# Editing a nanobody against a DUF3263 protein

Our target was a DUF3263 domain-containing protein from Actinomycetota, possibly a single domain of it. The site combined helical residues, many of them hydrophobic, with neighbouring loops, and the binder was a 122-residue nanobody.

The target sequence: MQTKTTAVPALEQVVRWRREQLEGSGFAPALATRVAGNTDYDLHALVELVERGCPPEFAVRILAPVEEKSAA

The starting nanobody: QVQLQESGGGLVQAGGSLRLSCAASGNVFGIRFMGWYRQAPGKEREFVAGILSSGDILYADSVKGRFTISRDNAKNTVYLQMNSLKPEDTAVYYCAVVKRTGASSPRYDIYWGQGTQVTVSS

Structure prediction before any mutation:
Amino acid sequence: MQTKTTAVPALEQVVRWRREQLEGSGFAPALATRVAGNTDYDLHALVELVERGCPPEFAVRILAPVEEKSAA
Amino acid sequence: QVQLQESGGGLVQAGGSLRLSCAASGNVFGIRFMGWYRQAPGKEREFVAGILSSGDILYADSVKGRFTISRDNAKNTVYLQMNSLKPEDTAVYYCAVVKRTGASSPRYDIYWGQGTQVTVSS
């Protein structure tokens, strides 16, 4: 009886969990994958909007991250 | 910390018009989105229309060409002009405001109004 947690990096586990939450709320898999990998998206807010009837594509536009860094 | 004041609902005959207003007050810095959702009896809440801080406007397909959203930035107020109303537009209309919070990571709070009834009689 072996644990498998040693093989999955912490970030990969977080991204997979985020994708699963998004898919569970109604995001299409491709959109969920793209959004989950960018942790600047506020997952809780995305899910709340979609569960309240916002189309996922609109929720992504409403909650798009804003770059806070200096210009390159 | 944001308060929403909705107005403009009521009873109207099919083909008529109504104008909804939603004024945001309190800590209004960082508002990203203002708009409306609606919920008819026995149905799930659905997106109707909204305007982003960029000025981009979003409409549900069911209301395009009949509803117009606009914003008065000085008053932090969004308006929904509803024309050519149909009985299927009957619902409670909820104002929604999305506000950015968080200092280093973008986080958002979502504020919902108490709702205003729109009833369209045939």

Numbering runs sequentially along each chain, without an antibody scheme. All structures and outcomes here were predicted computationally, and none was checked by experiment.

At the start, the nanobody's F33, L52, L58 and V98 gathered around target I62. Its framework covered target R52 through P55, and its CDR3 reached target D42 and the helix from A45 to L49. We compared each design with the reference, meaning the best design so far, initially this nanobody.

## 1. L58->A and Y59->N

With L58->A and Y59->N in CDR2, the target was predicted to be engaged far less well than by the reference. The leucine had lain against target F58, R61 and I62, whereas alanine reached only F58. The tyrosine had merely grazed target F58, and asparagine made no lasting contact. Lost packing was a plausible cause, though the edits were not separated.

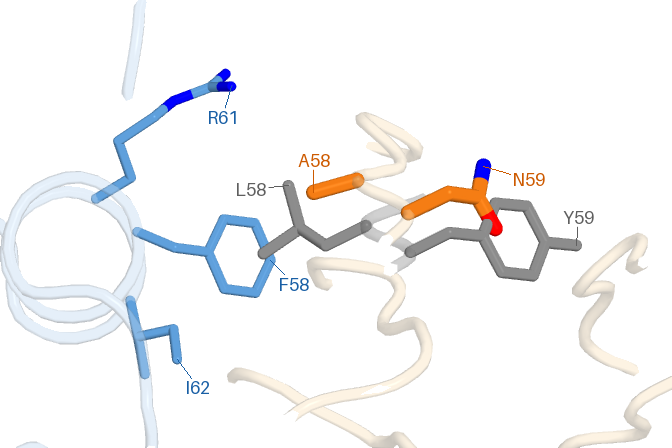
L58->A and Y59->N beside target F58, R61 and I62, with old side chains gray, new ones orange and target residues blue. Here and below, any dashes link polar atoms that lie close in one sampled model; the text follows the consensus of the predictions, so the two can differ.

## 2. L58->Y

The predicted effect of L58->Y on affinity was strongly detrimental. The complex could no longer be modelled reliably, leaving no new contacts to read. Perhaps the space by target F58, R61 and I62 suited leucine's shape and could not take a long, rigid ring.

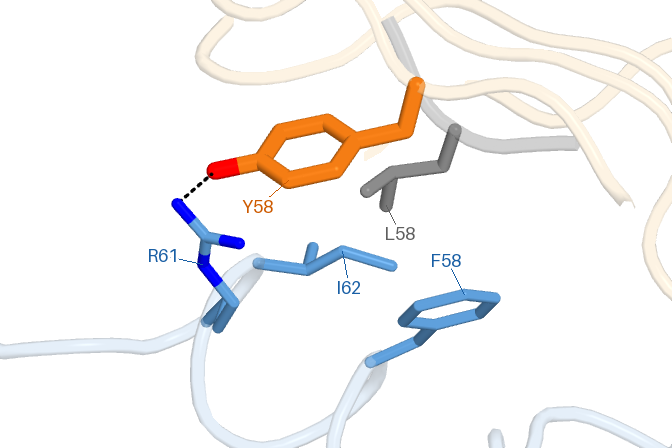
L58->Y with target F58, R61 and I62.

## 3. F33->S and L58->V

F33->S in CDR1, together with L58->V, gave a worse predicted binder. Serine still touched target I62, as the ring had, but valine kept only target F58, losing R61 and I62. Both edits removed hydrophobic surface, so either could have been responsible.

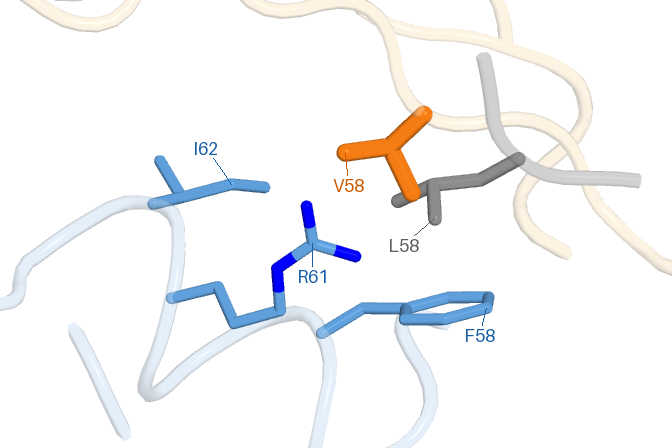
L58->V with target F58, R61 and I62.

## 4. F33->L

After F33->L, the nanobody was expected to bind more loosely. Both side chains rested on target I62, so the contacts alone did not explain it. A broad ring may simply have covered that isoleucine better.

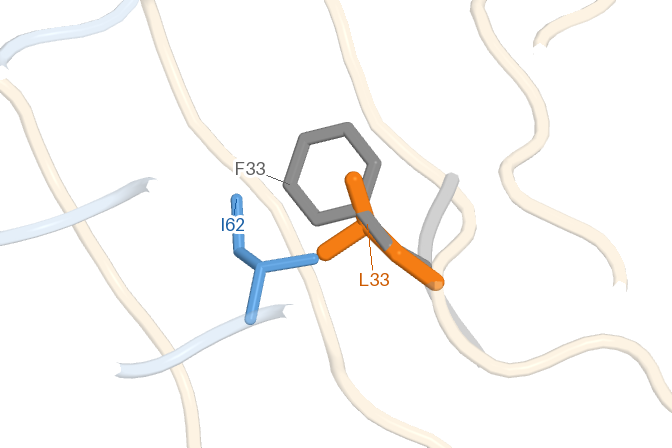
F33->L beside target I62.

## 5. S54->V and Y108->F

With S54->V in CDR2 and Y108->F in CDR3, predicted engagement was better than the reference's. Serine had made no stable contact, while valine leaned against target E67 and K69, and the nanobody's R32 gained a salt bridge to E67.

Phenylalanine kept the backbone hydrogen bond to target D42 and the packing on L63, giving up tyrosine's bond to the A64 backbone. We could not divide the credit, and both edits went into the new reference.

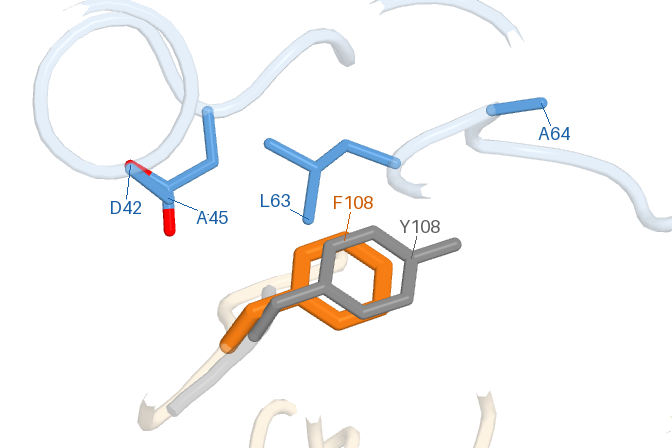
Y108->F with target D42, A45, L63 and A64.

## 6. L52->A

The expected effect of L52->A, in CDR2, was a severe loss of affinity. Leucine had sat against target I62, and with alanine no dependable binding arrangement emerged. This suggested that the position needed a substantial hydrophobic side chain.

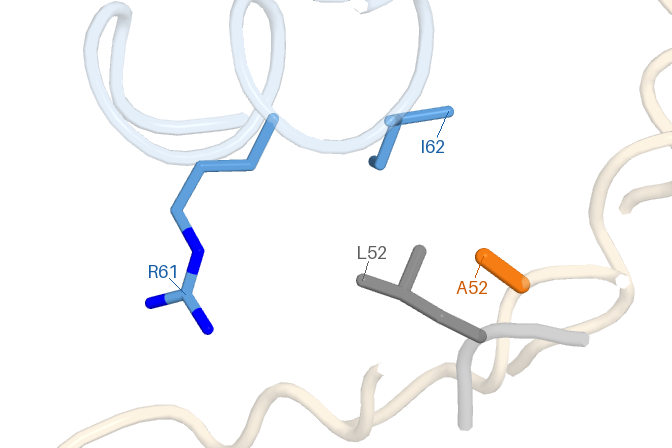
L52->A near target R61 and I62.

## 7. L52->F and P106->Y

L52->F, along with P106->Y in CDR3, made a better predicted binder. Phenylalanine kept target I62 and added R61. Proline had touched only target P65, but tyrosine spread over D40, P65 and V66 and hydrogen-bonded to E67. The nanobody's R32 moved its salt bridge from target E67 to E68 and gained a bond to the V66 backbone.

Either ring, or both, may have helped by covering more surface. This design became the reference.

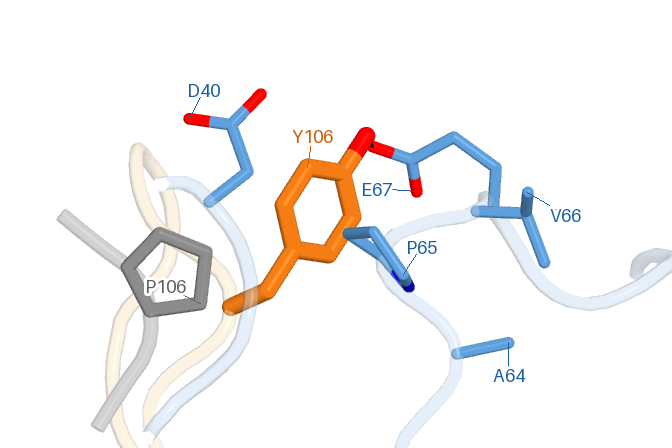
P106->Y with target D40, P65, V66 and E67.

## 8. R32->T and F108->Y

After R32->T in CDR1 and the reversion F108->Y, binding was predicted to loosen. Arginine had hydrogen-bonded to the target backbone at I62, A64 and V66 and paired with E68. Threonine held none of these, and the nanobody's R100 also lost its salt bridge to target E67. Tyrosine recovered its bond to target A64, making the missing arginine the likelier, though unproven, cause.

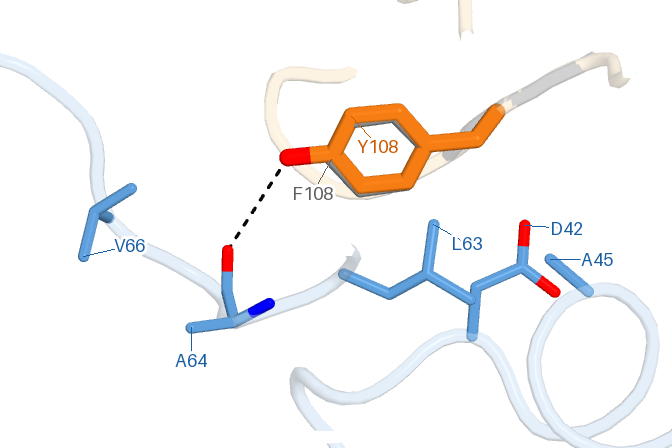
F108->Y with target D42, L63 and A64.

## 9. G30->N

With G30->N in CDR1, the modelled nanobody engaged the target about as well as the reference. Neither residue made a persistent contact, which probably explained the indifference. The edit was not kept.

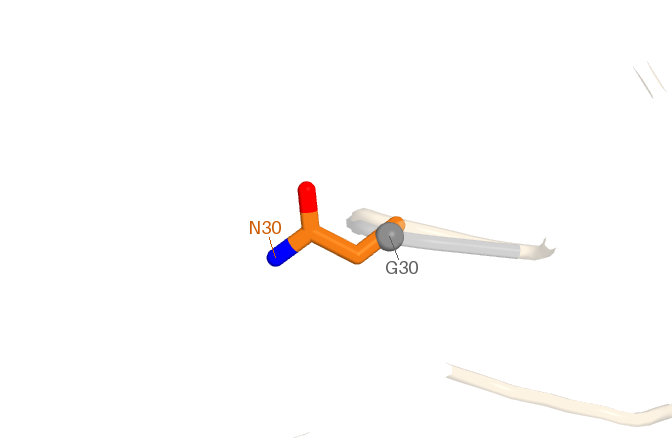
G30->N, with no target residue close enough to draw.

## 10. R32->K and F52->V

The computed effect of R32->K with F52->V on affinity was very unfavorable. Lysine touched target I62 and bonded to the A64 backbone, but lost the other backbone bonds and the E68 salt bridge. It kept the charge without arginine's forked group of hydrogen-bond donors. Valine held target I62 and let go of R61. Both losses may have contributed.

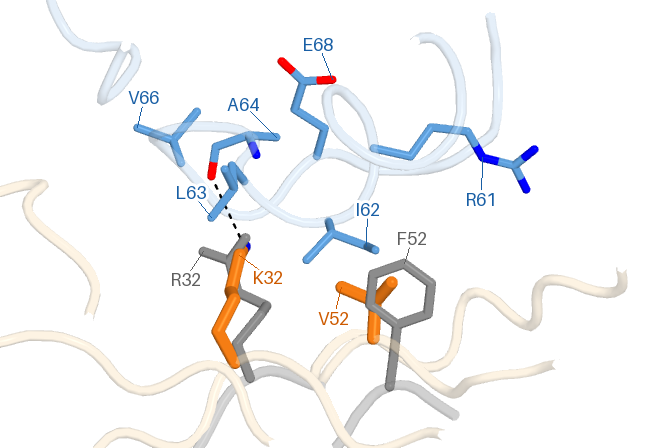
R32->K and F52->V with target R61, I62, A64, V66 and E68.

## 11. S53->D and F108->N

S53->D in CDR2, paired with F108->N, produced a weaker predicted binder. Serine had hydrogen-bonded to target E68. Aspartate did not, and the nanobody's R32 lost target E68 and V66 too, possibly because like charges pushed that stretch away. Asparagine kept target D42 and L63 and added a bond to D42, though its own effect could not be isolated.

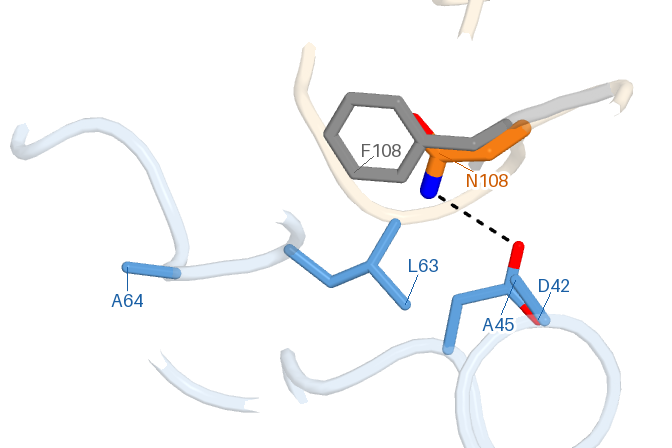
F108->N with target D42, A45, L63 and A64.

## 12. V54->L and L58->F

After V54->L and L58->F, the nanobody was expected to bind much more loosely. Valine had rested on target K69, while leucine only brushed E68 and S70. At nanobody position 58, the ring kept target F58 but exchanged I62 for R61. Extra bulk at either position may have disturbed the fit.

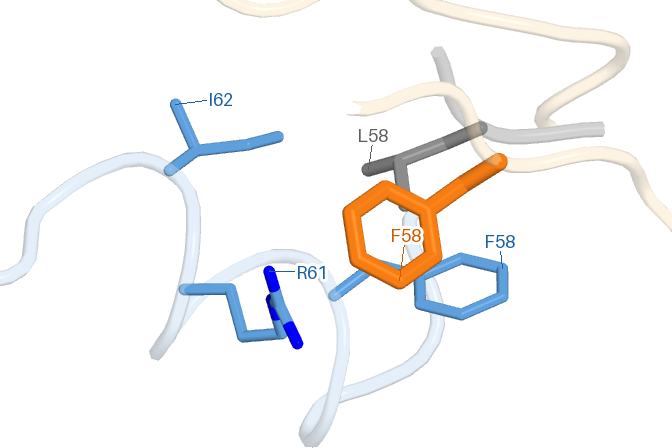
L58->F with target F58, R61 and I62.

## 13. D56->V

With D56->V in CDR2, predicted engagement improved over the reference. The aspartate had begun in a salt bridge with target R61, but by now had no regular partner. Valine settled against target A72, and the nanobody's F52 gained target A71 and A72, while its R32 gained A71.

Replacing an idle charge with a hydrophobic group apparently gave the target's tail a surface to lie on. This became the reference.

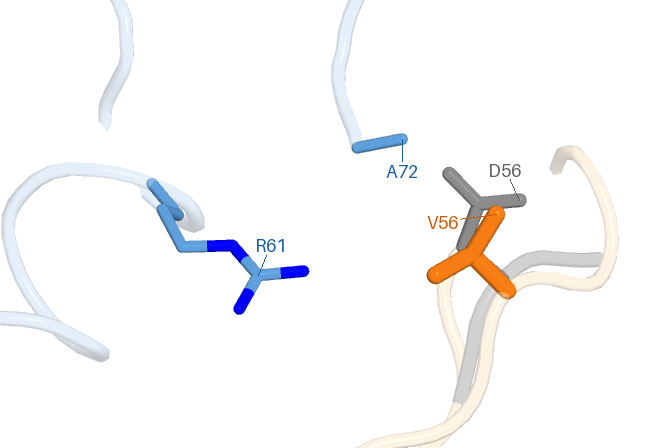
D56->V with target R61 and A72.

## 14. F52->G and L58->I

The predicted effect of F52->G with L58->I on affinity was sharply negative. Phenylalanine had touched target R61, I62, A71 and A72, whereas glycine scarcely reached E67. Isoleucine kept target F58 but traded I62 for R61. Both positions thus left target I62, and the earlier alanine edit suggested that emptying nanobody position 52 could suffice.

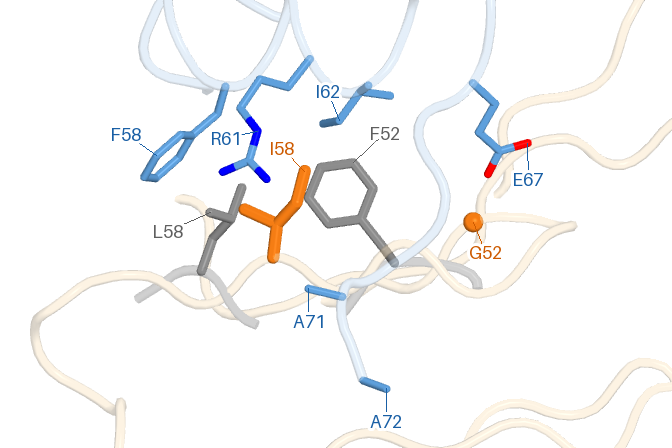
F52->G and L58->I with target F58, R61, I62, A71 and A72.

## 15. V54->E

V54->E gave a far worse predicted binder. Valine's packing on target K69 disappeared, and glutamate formed no lasting salt bridge in its place. The nanobody's R32 also lost target V66 and E68. With target E67 and E68 so near, repulsion probably outweighed any attraction to the lysine.

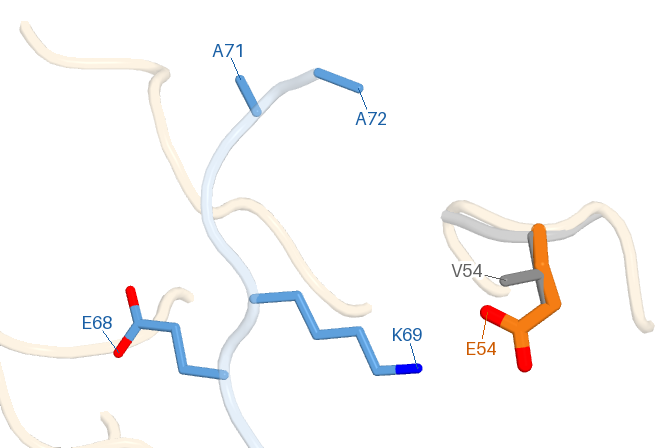
V54->E with target E68, K69, A71 and A72.

## 16. F33->Q and F108->W

After F33->Q and F108->W, looser binding was predicted. Glutamine still touched target I62, and tryptophan kept target D42 and L63 while adding a bond to the L63 backbone. The nanobody's R32 shifted a backbone bond from target I62 to R61, and both it and F52 lost target A71. The result fitted a preference for the CDR1 phenylalanine, without isolating it.

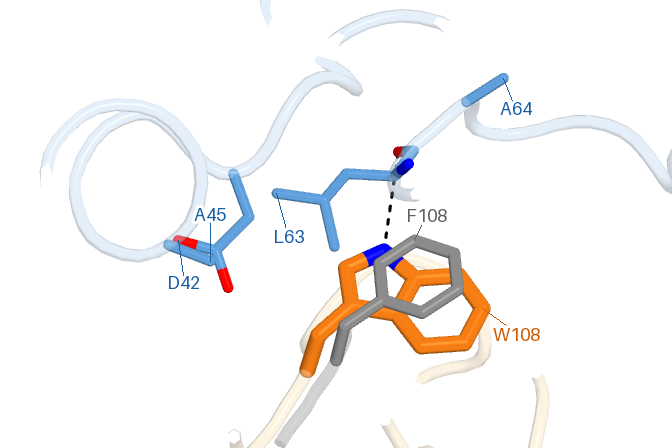
F108->W with target D42, A45, L63 and A64.

## 17. F33->V and R107->G

With F33->V and the CDR3 edit R107->G, modelled engagement fell far below the reference's. No trustworthy complex emerged. The ring had covered target I62, while arginine had only skimmed target D42. Lost packing or a more flexible loop could have been responsible.

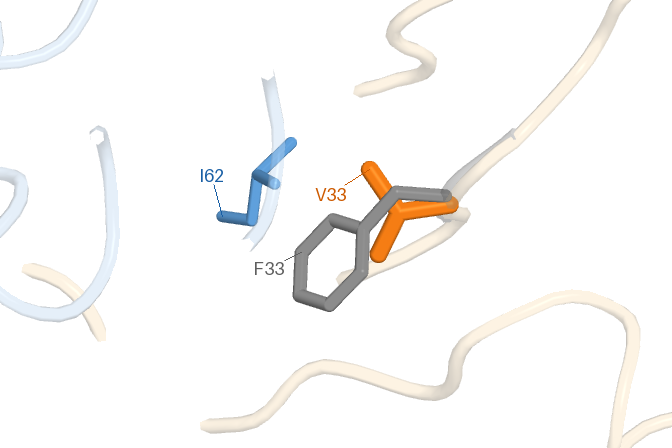
F33->V near target I62, with the variant laid onto the reference's pose.

## 18. Y106->I and R107->L

The expected effect of Y106->I with R107->L on affinity was detrimental. Tyrosine had covered target P65 and V66 and bonded to E67, but isoleucine touched only D40. Leucine sat against target D42 more closely than arginine had, while the nanobody's R32 lost target V66 and E68. The tyrosine may have helped hold that stretch in place, although the edits came together.

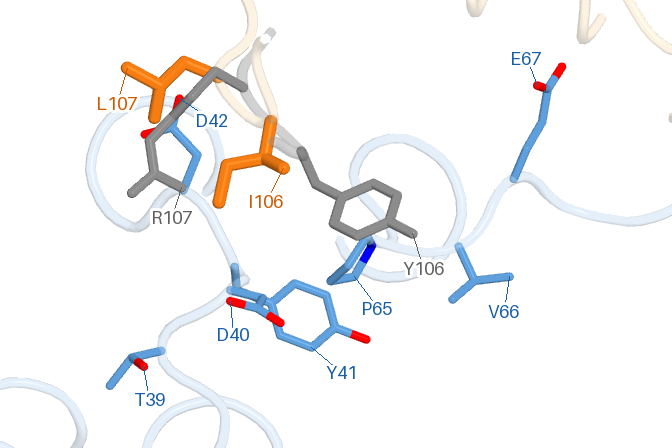
Y106->I and R107->L with target D40, D42, P65, V66 and E67.

## What the target wanted

The best was design 13, carrying L52->F, S54->V, D56->V, P106->Y and Y108->F. It was predicted to bind far better than the start, with a confidently modelled interface.

Its sequence: QVQLQESGGGLVQAGGSLRLSCAASGNVFGIRFMGWYRQAPGKEREFVAGIFSVGVILYADSVKGRFTISRDNAKNTVYLQMNSLKPEDTAVYYCAVVKRTGASSYRFDIYWGQGTQVTVSS

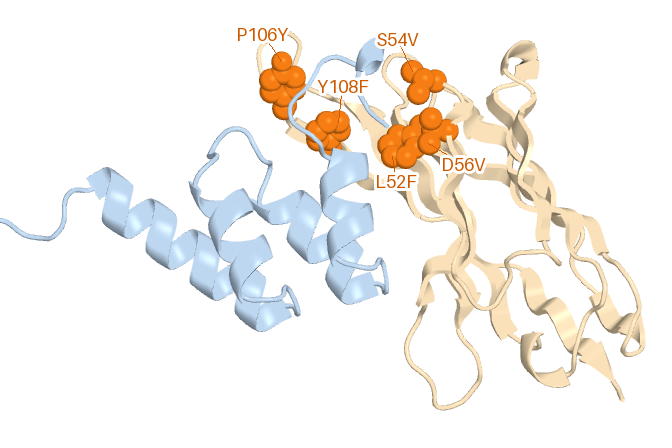
The final complex, with the target pale blue, the nanobody pale orange and side chains that differ from the start as orange spheres.

The predictions favored a closely fitted hydrophobic cluster around target I62, with phenylalanine at nanobody positions 33 and 52 and leucine at 58. Every design that replaced F33 or L58, or shrank position 52, fared worse, though many carried a second edit.

Along the target's tail, they favored the nanobody's R32 for backbone bonds and a salt bridge to target E68, Y106 over target P65 through E67, and valines at 54 and 56 against target K69 and A72. Nanobody position 108 held target D42 through its backbone and touched L63 with every side chain tried, with phenylalanine in the best design. The nanobody's Y37, F47, V98, R100, I110 and W112 also carried contacts, but were never edited.

The predictions argued against thinning the hydrophobic cluster, crowding nanobody position 58 with a ring, replacing R32, or putting negative charge at 54, and possibly 53, beside the target's glutamates.